The target is a type II toxin-antitoxin system RelE/ParE family toxin from Pseudomonadota.

Target sequence: MPSVIVTQSARADLVRLREFLLEHSTQAANRFGRTLADVLDALAVNPRLGRPVESVVGLHRLVIPFGAAGYVLHYRYITDADGLFVLTIRHSREQGD

Starting nanobody, numbered sequentially along the chain: QVQLVESGGGSVQAGGSLRLSCAASGSTSRISVRGWYRQAPGKQRELVAAIYNTGLALYADFVKGRFTISRDNAKNTVYLQMNSLKPEDTAVYYCKARVRLTDSRSNTADYWGQGTQVTVSS

Here is the predicted structure of the unmutated complex.
């Protein structure tokens, strides 16, 4: 199983997303944390789970259902290093409502 | 110990539908995730879909919205609804459950069903 690394950029995304959820519901923020833990587990077990993005070797896009909308996670899987780097996490509305 | 029994496989024409079921029995309280995998002749076994205790459902890219994983916790059963079937979906489909054996996240075991054949003719 690859090492799953949450990059500094992705950590910043997570802080922003969690803060937004906390403003509306502590329960929603907690569900987001549990859902993300499951996503990271799924990527560790199945690193090619996300859709390949043609323009960058190893770049993948994964849609994470959550509530009425969801999140889009971009990650890069580097087979030679057996490493998976979570690059960004954005709310689906941020990707173009 | 966990036992998994698949059902619902069979033969169908391209464009048709099938619904697979996987009933779990035994020590099911520690199951963390259940999923469907498939293996065609000469190919490696590959993930189709997984469902977590949080309700999170994730799909392989090739599914393209054609399949839906769901669960019935009262029956300890997960389902795979397969629509718009294509000949390339022909494979043996396996149910898998991952179980935590202890409180340590690293101490897990995988349990597999016997597999059910799905055949899609053109």
């Amino acid at each position: 199983m690859p090492s799953v690394i949450v990059t500094q950029s992705a950590r910043a995304d997570l802080v922003r997303l969690r803060e937004f959820l906390l403003e509306h519901s502590t329960q929603a923020a907690n569900r987001f944390g549990r859902t993300l833990a499951d996503v990271l587990d799924a990527l560790a077990v199945n690193p090619r789970l996300g859709r390949p993005v043609e323009s960058v070797v190893g770049l993948h896009r994964l849609v994470i259902p959550f509530g009425a909308a969801g999140y889009v996670l971009h990650y890069r899987y580097i087979t030679d290093a057996d490493g998976l780097f979570v690059l960004t996490i954005r709310h689906s509305r941020e990707q173009g409502d | 110990q966990v036992q998994l029994v698949e059902s619902g496989g069979g033969s169908v024409q391209a464009g048709g539908s099938l619904r697979l079921s996987c009933a779990a029995s035994g020590s099911t309280s520690r199951i963390s995730v259940r999923g469907w995998y498939r293996q065609a002749p000469g190919k490696q076994r590959e993930l189709v879909a997984a469902i977590y205790n949080t309700g999170l459902a994730l799909y392989a890219d090739f599914v393209k919205g054609r399949f839906t994983i769901s669960r019935d916790n009262a029956k300890n059963t997960v389902y795979l609804q397969m629509n718009s079937l294509k000949p390339e979906d022909t494979a043996v489909y396996y149910c898998k459950a991952r179980v935590r054996l202890t409180d340590s996240r690293s101490n897990t075991a995988d349990y597999w069903g016997q597999g059910t054949q799905v055949t899609v003719s053109s």

All structures and effects were computed rather than measured, by comparing how a structure prediction model rated each interface.

Trial 1, p.Thr54His/p.Ala57Phe, gave a much poorer predicted binder than the starting sequence. In the binder's CDR2, Thr54 had rested against Arg34 and Asp38 of a target helix and hydrogen-bonded to Asp38, while Ala57 only grazed target Pro65. The variant could not be placed reliably. Either ring may have crowded the interface.

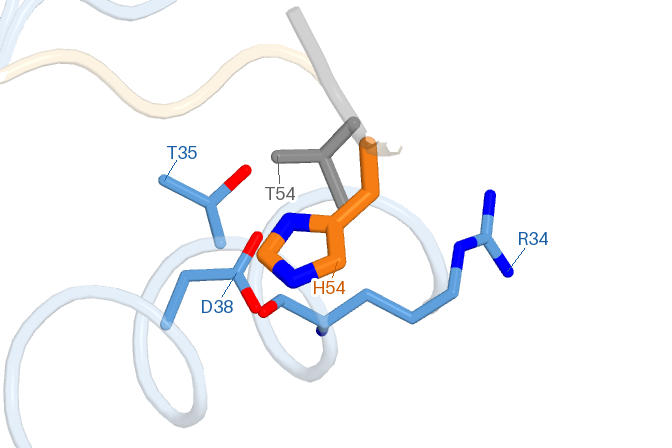
p.Thr54His on the parent's pose near target Arg34, Thr35 and Asp38, with the old side chain gray, the new one orange and target residues blue. Throughout, dashed lines are the polar contacts of just the one model drawn; the discussion ignores those that don't recur across predictions.

In trial 2, p.Tyr52His/p.Leu56Gln also made a far poorer predicted binder, with no dependable pose. Binder Tyr52 had covered target Asp38, Asp41 and Ala42, hydrogen-bonding to Asp41 and the Ala42 backbone. Leu56, also in CDR2, had lain against target Thr35, Asp38 and Val39. A shorter ring and a polar amide probably replaced that packing badly.

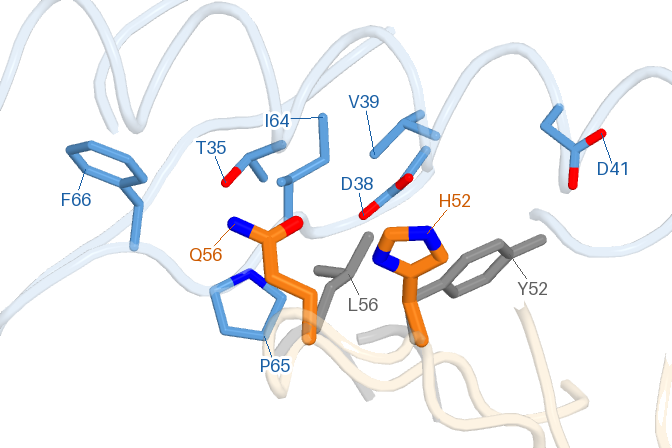
p.Tyr52His/p.Leu56Gln on the parent's pose, near target Thr35, Asp38, Val39 and Asp41.

Trial 3 introduced p.Val33Ala, a better predicted binder that became the parent sequence. Neither valine nor alanine at this CDR1 position touched the target consistently, so the contacts did not explain the gain. The smaller side chain may have let neighbouring binder loops settle differently.

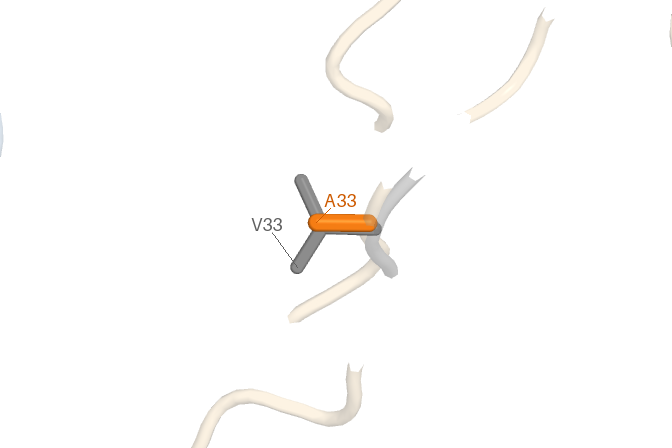
p.Val33Ala, with no target residue near enough to draw.

With p.Thr54Asn/p.Arg98Glu, trial 4 produced a much poorer predicted binder that lacked a credible pose. Binder Arg98, in CDR3, had formed a salt bridge with target Asp41 and leaned on Val45. Glutamate could have been repelled by that aspartate, but the hydroxyl with which position 54 reached target Asp38 was removed at the same time.

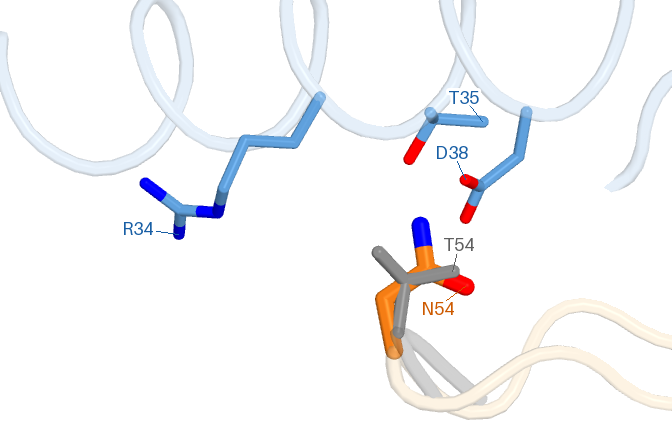
p.Thr54Asn on the parent's pose, beside target Arg34, Thr35 and Asp38.

Trial 5 combined p.Tyr52Met/p.Thr54Asn and was likewise a far poorer predicted binder, its placement uncertain. Both binder hydroxyls in this stretch of CDR2 were gone, and with them, presumably, the hydrogen bonds to target Asp38 and Asp41. Asn54 was shared with the previous trial, which cast suspicion on it without isolating it.

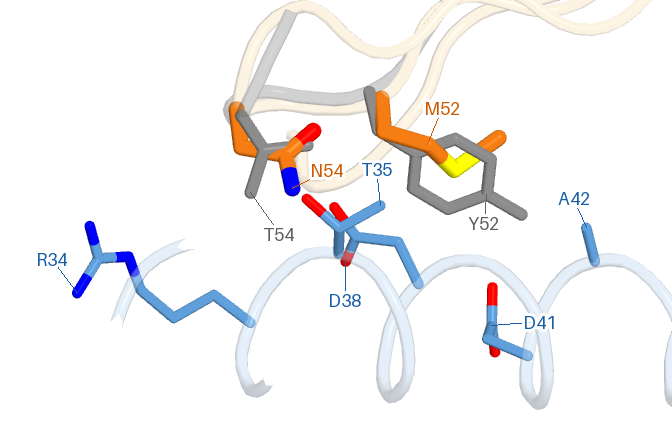
p.Tyr52Met/p.Thr54Asn on the parent's pose, facing target Arg34, Asp38, Asp41 and Ala42.

Trial 6, p.Thr54Ser/p.Arg98Gln, yielded a better predicted binder, and both mutations entered the parent sequence. Binder Ser54 kept the contact with target Arg34 and the hydrogen bond to Asp38, and added a backbone hydrogen bond to that aspartate. Gln98 gave up the salt bridge to target Asp41 and only brushed Val45. Instead, binder Arg105, further along CDR3, paired with Asp41 and settled against target Ala37. Binder Tyr52 lost its contact with Asp41 and its hydrogen bonds. Asp41 had thus exchanged one arginine partner for another, though the gain could not be assigned to either mutation alone.

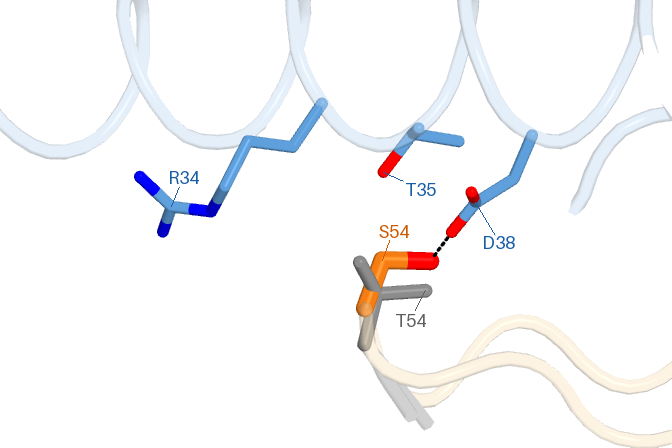
p.Thr54Ser beside target Arg34, Thr35 and Asp38.

In trial 7, p.Ser106Arg was neither a better nor a poorer predicted binder to any clear degree, and it was not kept. Binder Ser106 in CDR3 had no lasting target contact, and arginine just skimmed target Met1, Pro2 and Val4. The added charge apparently found no useful partner.

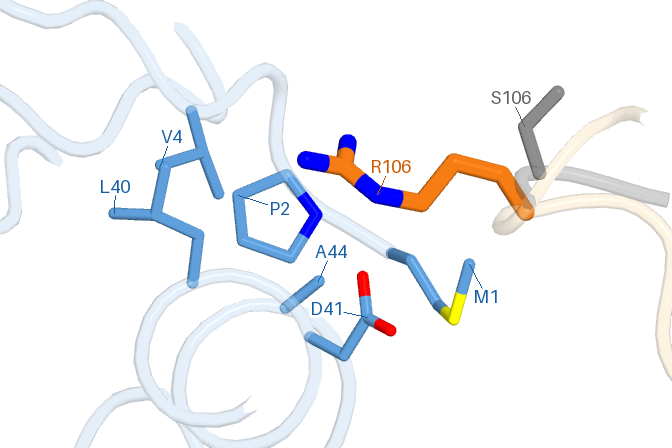
p.Ser106Arg near target Met1, Pro2, Val4 and Asp41.

A much poorer predicted binder came from p.Leu58Glu in trial 8. Binder Leu58 in CDR2 had packed against Leu49 in a target loop, and with glutamate no convincing complex emerged. Pressing a carboxylate against leucine costs hydration and offers nothing to pair with, so this position probably needed to stay nonpolar.

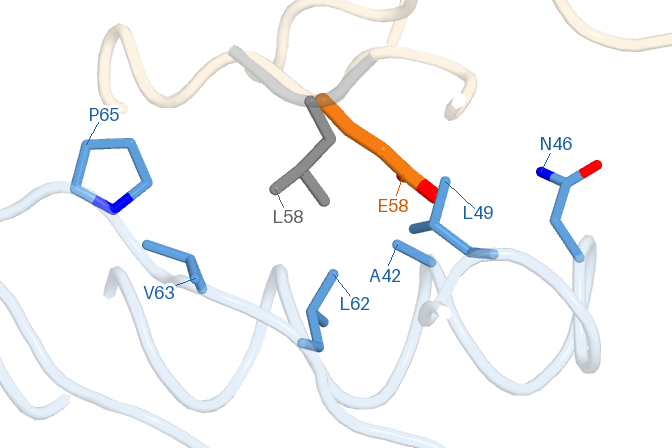
p.Leu58Glu on the parent's pose, near target Leu49, Leu62 and Pro65.

Trial 9 tested p.Arg105His, which was a poorer predicted binder. Binder Arg105 had lain over target Ala37 and made salt bridges with both Asp38 and Asp41, whereas histidine held no consistent contact. Shorter and mostly neutral, it probably lacked the reach and charge to span aspartates about a helical turn apart.

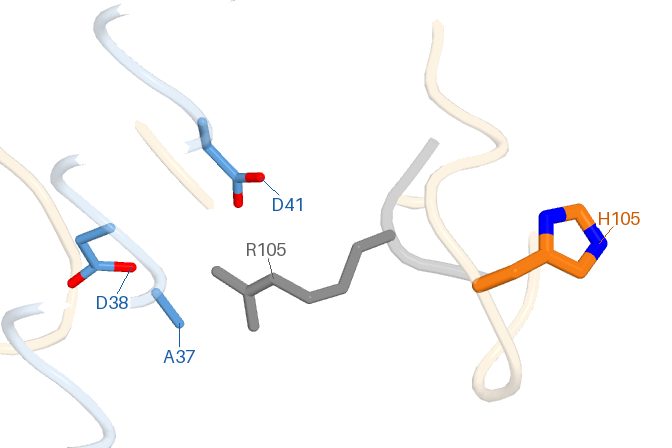
p.Arg105His opposite target Ala37, Asp38 and Asp41.

The p.Ala57Gln variant of trial 10 was also a poorer predicted binder. Like alanine, binder Gln57 made only glancing contact with target Pro65, but binder Ser54 no longer rested on target Arg34. This suggested that the longer side chain had disturbed CDR2 while gaining nothing itself.

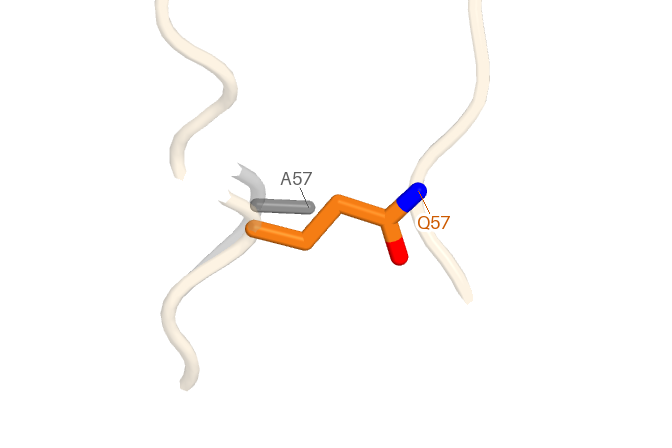
p.Ala57Gln, with no target residue within drawing range.

Trial 11, p.Leu56His/p.Leu58His, was a far poorer predicted binder and had no trustworthy pose. The binder's leucines had met target Thr35, Asp38 and Val39 on the helix and Leu49 in the loop. Flat, polar imidazoles were probably ill suited to the aliphatic surfaces of Val39 and Leu49, although their separate costs were unknown.

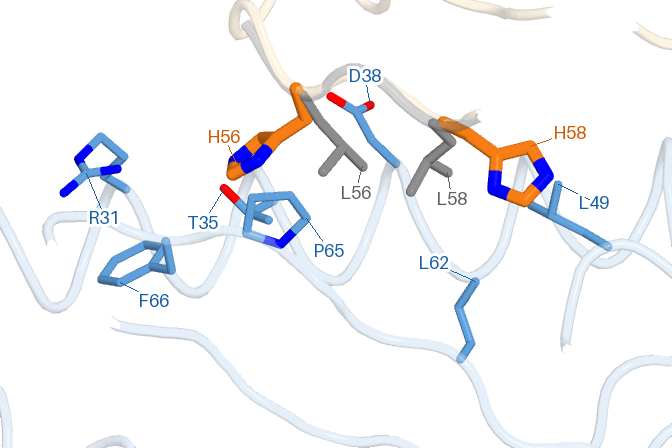
p.Leu56His/p.Leu58His on the parent's pose, near target Thr35, Asp38, Leu49 and Pro65.

In trial 12, p.Tyr52Met/p.Ser54Leu gave a poorer predicted binder, in a shifted pose. Binder Met52 reached target Asp41 and Val45 as well as tyrosine's partners, Asp38 and Ala42. Leu54 lay against target Arg34 and Asp38 and kept the backbone hydrogen bond, but lost the one from the side chain. Binder Ser32 gained contact with target Asp41, and binder Gly55 a backbone hydrogen bond to Asp38. Meanwhile, binder Leu47 slid from target Asn46 to Val45, binder Leu56 left target Thr35, and the salt bridge between framework Asp61 and target Arg51 broke. The new contacts apparently did not make up for those displaced.

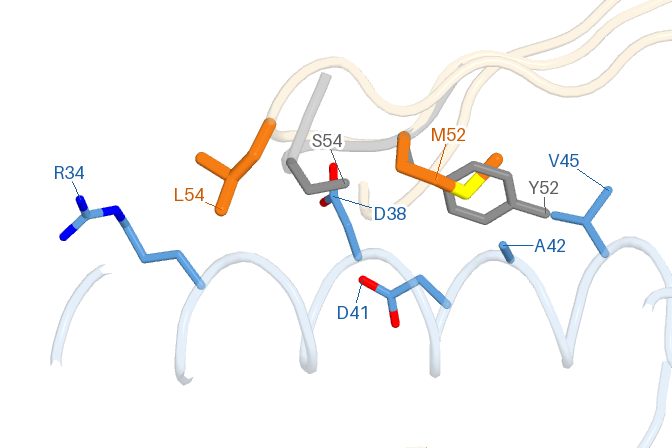
p.Tyr52Met/p.Ser54Leu with the old binder laid onto the new pose, by target Arg34, Asp38, Asp41, Ala42 and Val45.

Trial 13 made the conservative change p.Tyr52Phe, yet the result was a much poorer predicted binder with no reliable placement. In the parent sequence, binder Tyr52 packed against target Asp38 and Ala42 without a steady hydrogen bond, so the contacts did not explain why its hydroxyl mattered so much. A polar tip may simply have suited the acidic surroundings.

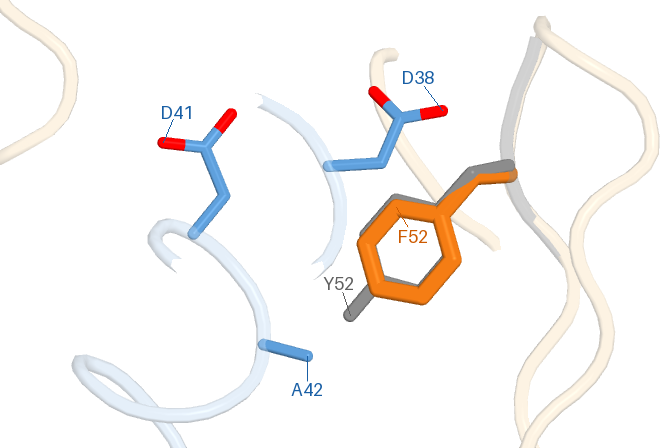
p.Tyr52Phe beside target Asp38, Asp41 and Ala42.

With p.Tyr52Lys in trial 14, the design was again a far poorer predicted binder, and its pose was unresolved. A positive charge might seem suited to the nearby target aspartates, but binder Arg105 already served them. The flexible lysine probably could not reproduce tyrosine's fit over target Asp38 and Ala42.

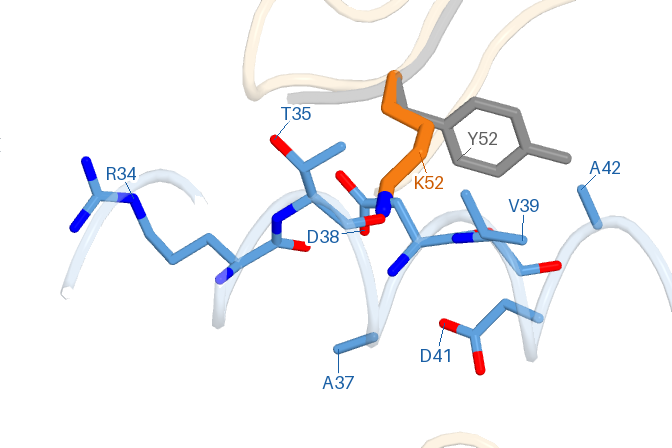
p.Tyr52Lys on the parent's pose, near target Asp38, Val39, Asp41 and Ala42.

Trial 15 paired p.Ser54Arg/p.Arg105Gly, making a much poorer predicted binder that could not be docked with confidence. Glycine removed the binder side chain that bridged target Asp38 and Asp41. Arginine at position 54 did not compensate, perhaps because it put bulk and positive charge beside target Arg34, where serine had fitted.

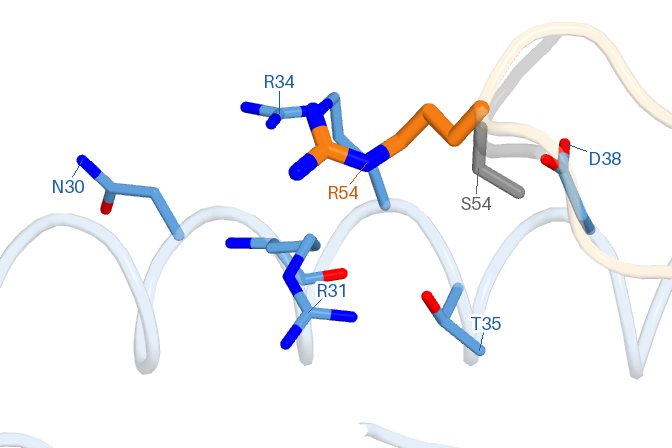
p.Ser54Arg on the parent's pose, near target Arg31, Arg34 and Asp38.

In trial 16, p.Arg105Tyr proved a far poorer predicted binder. Binder Tyr105 merely grazed target Asp41, and the salt bridges and Ala37 contact disappeared. Binder Gln98 picked up a hydrogen bond to Asp41, but this was not enough. Together with the histidine result, it suggested that a neutral ring could not stand in for arginine here.

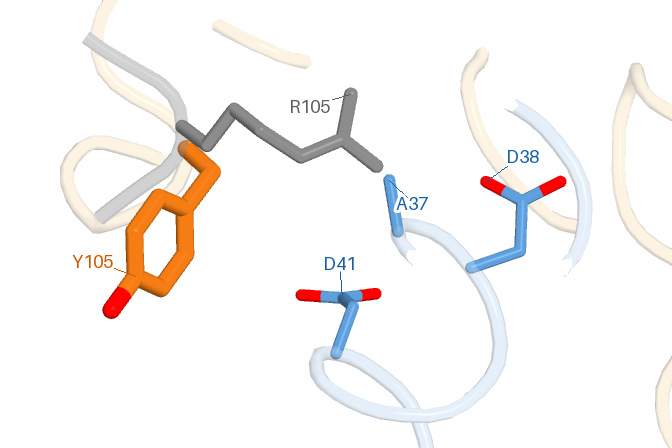
p.Arg105Tyr opposite target Ala37, Asp38 and Asp41.

Trial 17, p.Ser54Gln/p.Leu56Trp, returned a much poorer predicted binder without a well-defined pose. Both mutations enlarged binder side chains lying directly on the target helix, Ser54 at Arg34 and Asp38, and Leu56 at Thr35, Asp38 and Val39. The extra volume may have held CDR2 too far away to hydrogen-bond to Asp38.

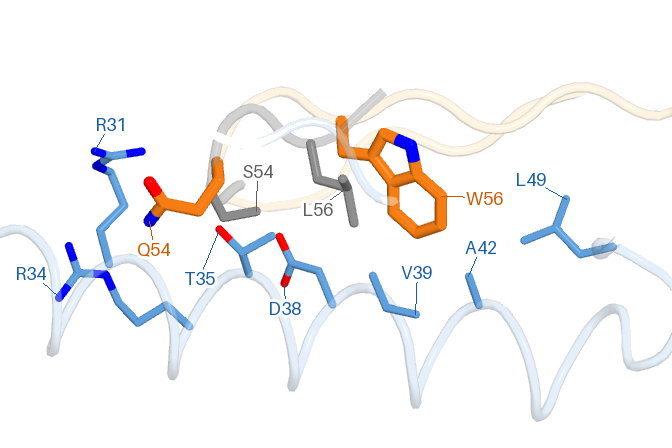
p.Ser54Gln/p.Leu56Trp near target Arg34, Thr35, Asp38 and Val39.

The same positions took charges in trial 18, and p.Ser54Asp/p.Leu56Lys was a far poorer predicted binder, again with no believable pose. Binder Asp54 would have faced the like charge of target Asp38, where serine had made a hydrogen bond. Lys56 would have brought a charge toward nonpolar target Val39. Either could have been responsible.

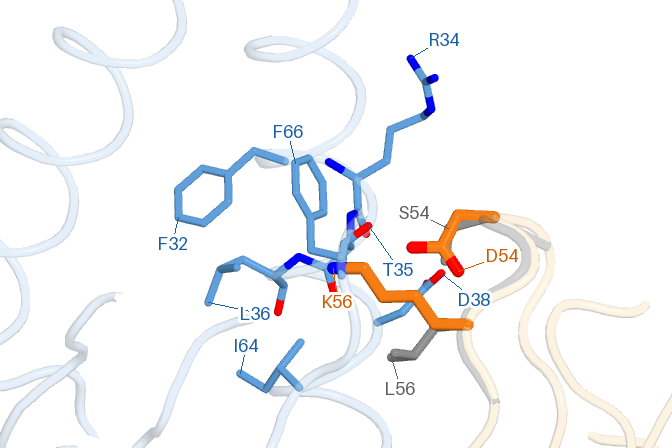
p.Ser54Asp/p.Leu56Lys on the parent's pose, near target Arg34, Thr35, Asp38 and Ile64.

Trial 19 introduced p.Leu58Val/p.Ser104Asn, a better predicted binder, and both mutations were retained. Binder Val58 preserved the nonpolar contact with target Leu49 using a smaller side chain. Position 104 in CDR3 had no stable target contact as serine or asparagine, and binder Leu56 lost touch with target Thr35. The contacts offered no clear reason for the gain, and neither mutation was tested alone.

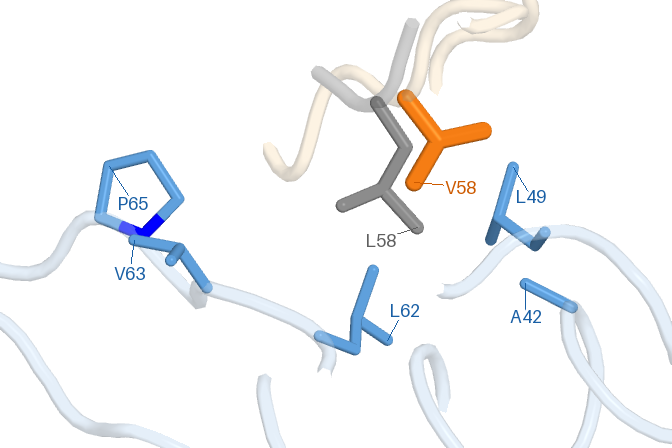
p.Leu58Val near target Ala42, Leu49, Leu62 and Pro65.

That variant was the best design of the run. Carrying p.Val33Ala/p.Thr54Ser/p.Leu58Val/p.Arg98Gln/p.Ser104Asn, it was a much better predicted binder than the starting nanobody, with a confidently modelled interface.

Final sequence: QVQLVESGGGSVQAGGSLRLSCAASGSTSRISARGWYRQAPGKQRELVAAIYNSGLAVYADFVKGRFTISRDNAKNTVYLQMNSLKPEDTAVYYCKAQVRLTDNRSNTADYWGQGTQVTVSS

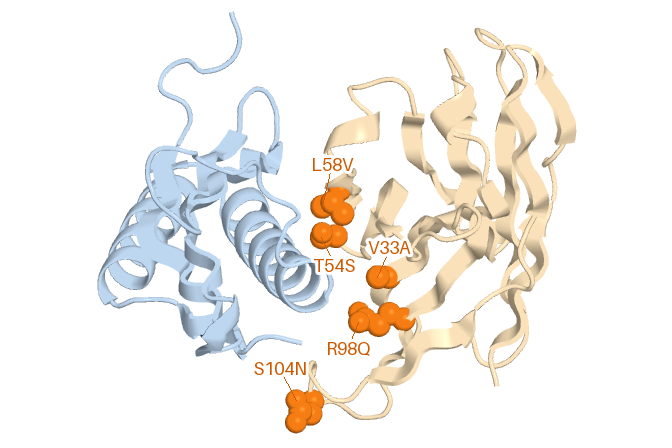
The whole final complex, with the target pale blue, the binder pale orange and side chains that differ from the start shown as orange spheres.

The predictions favored a binder that gripped the target helix around Asp38 and Asp41 with CDR2 and CDR3. They preferred arginine at binder position 105, pairing with both aspartates and covering target Ala37, and tyrosine at 52, lying over target Asp38 and Ala42, where even phenylalanine did not substitute. At binder position 54 they favored a small hydroxyl-bearing side chain, serine in the best design, hydrogen-bonded to target Asp38 beside Arg34. Aliphatic side chains completed the site, with leucine at 56 against target Val39 and valine or leucine at 58 against target Leu49. Framework Leu47 touched target Asn46 but was never varied.

Away from these contacts, the predictions preferred alanine at binder positions 33 and 57, while Gln98 and Asn104 were supported only in combination with other mutations. They argued against replacing Tyr52 or Arg105 and against a charge facing target Leu49. Larger or charged residues at 54 and polar or bulky ones at 56 were disfavored too, although that evidence came only from paired mutations.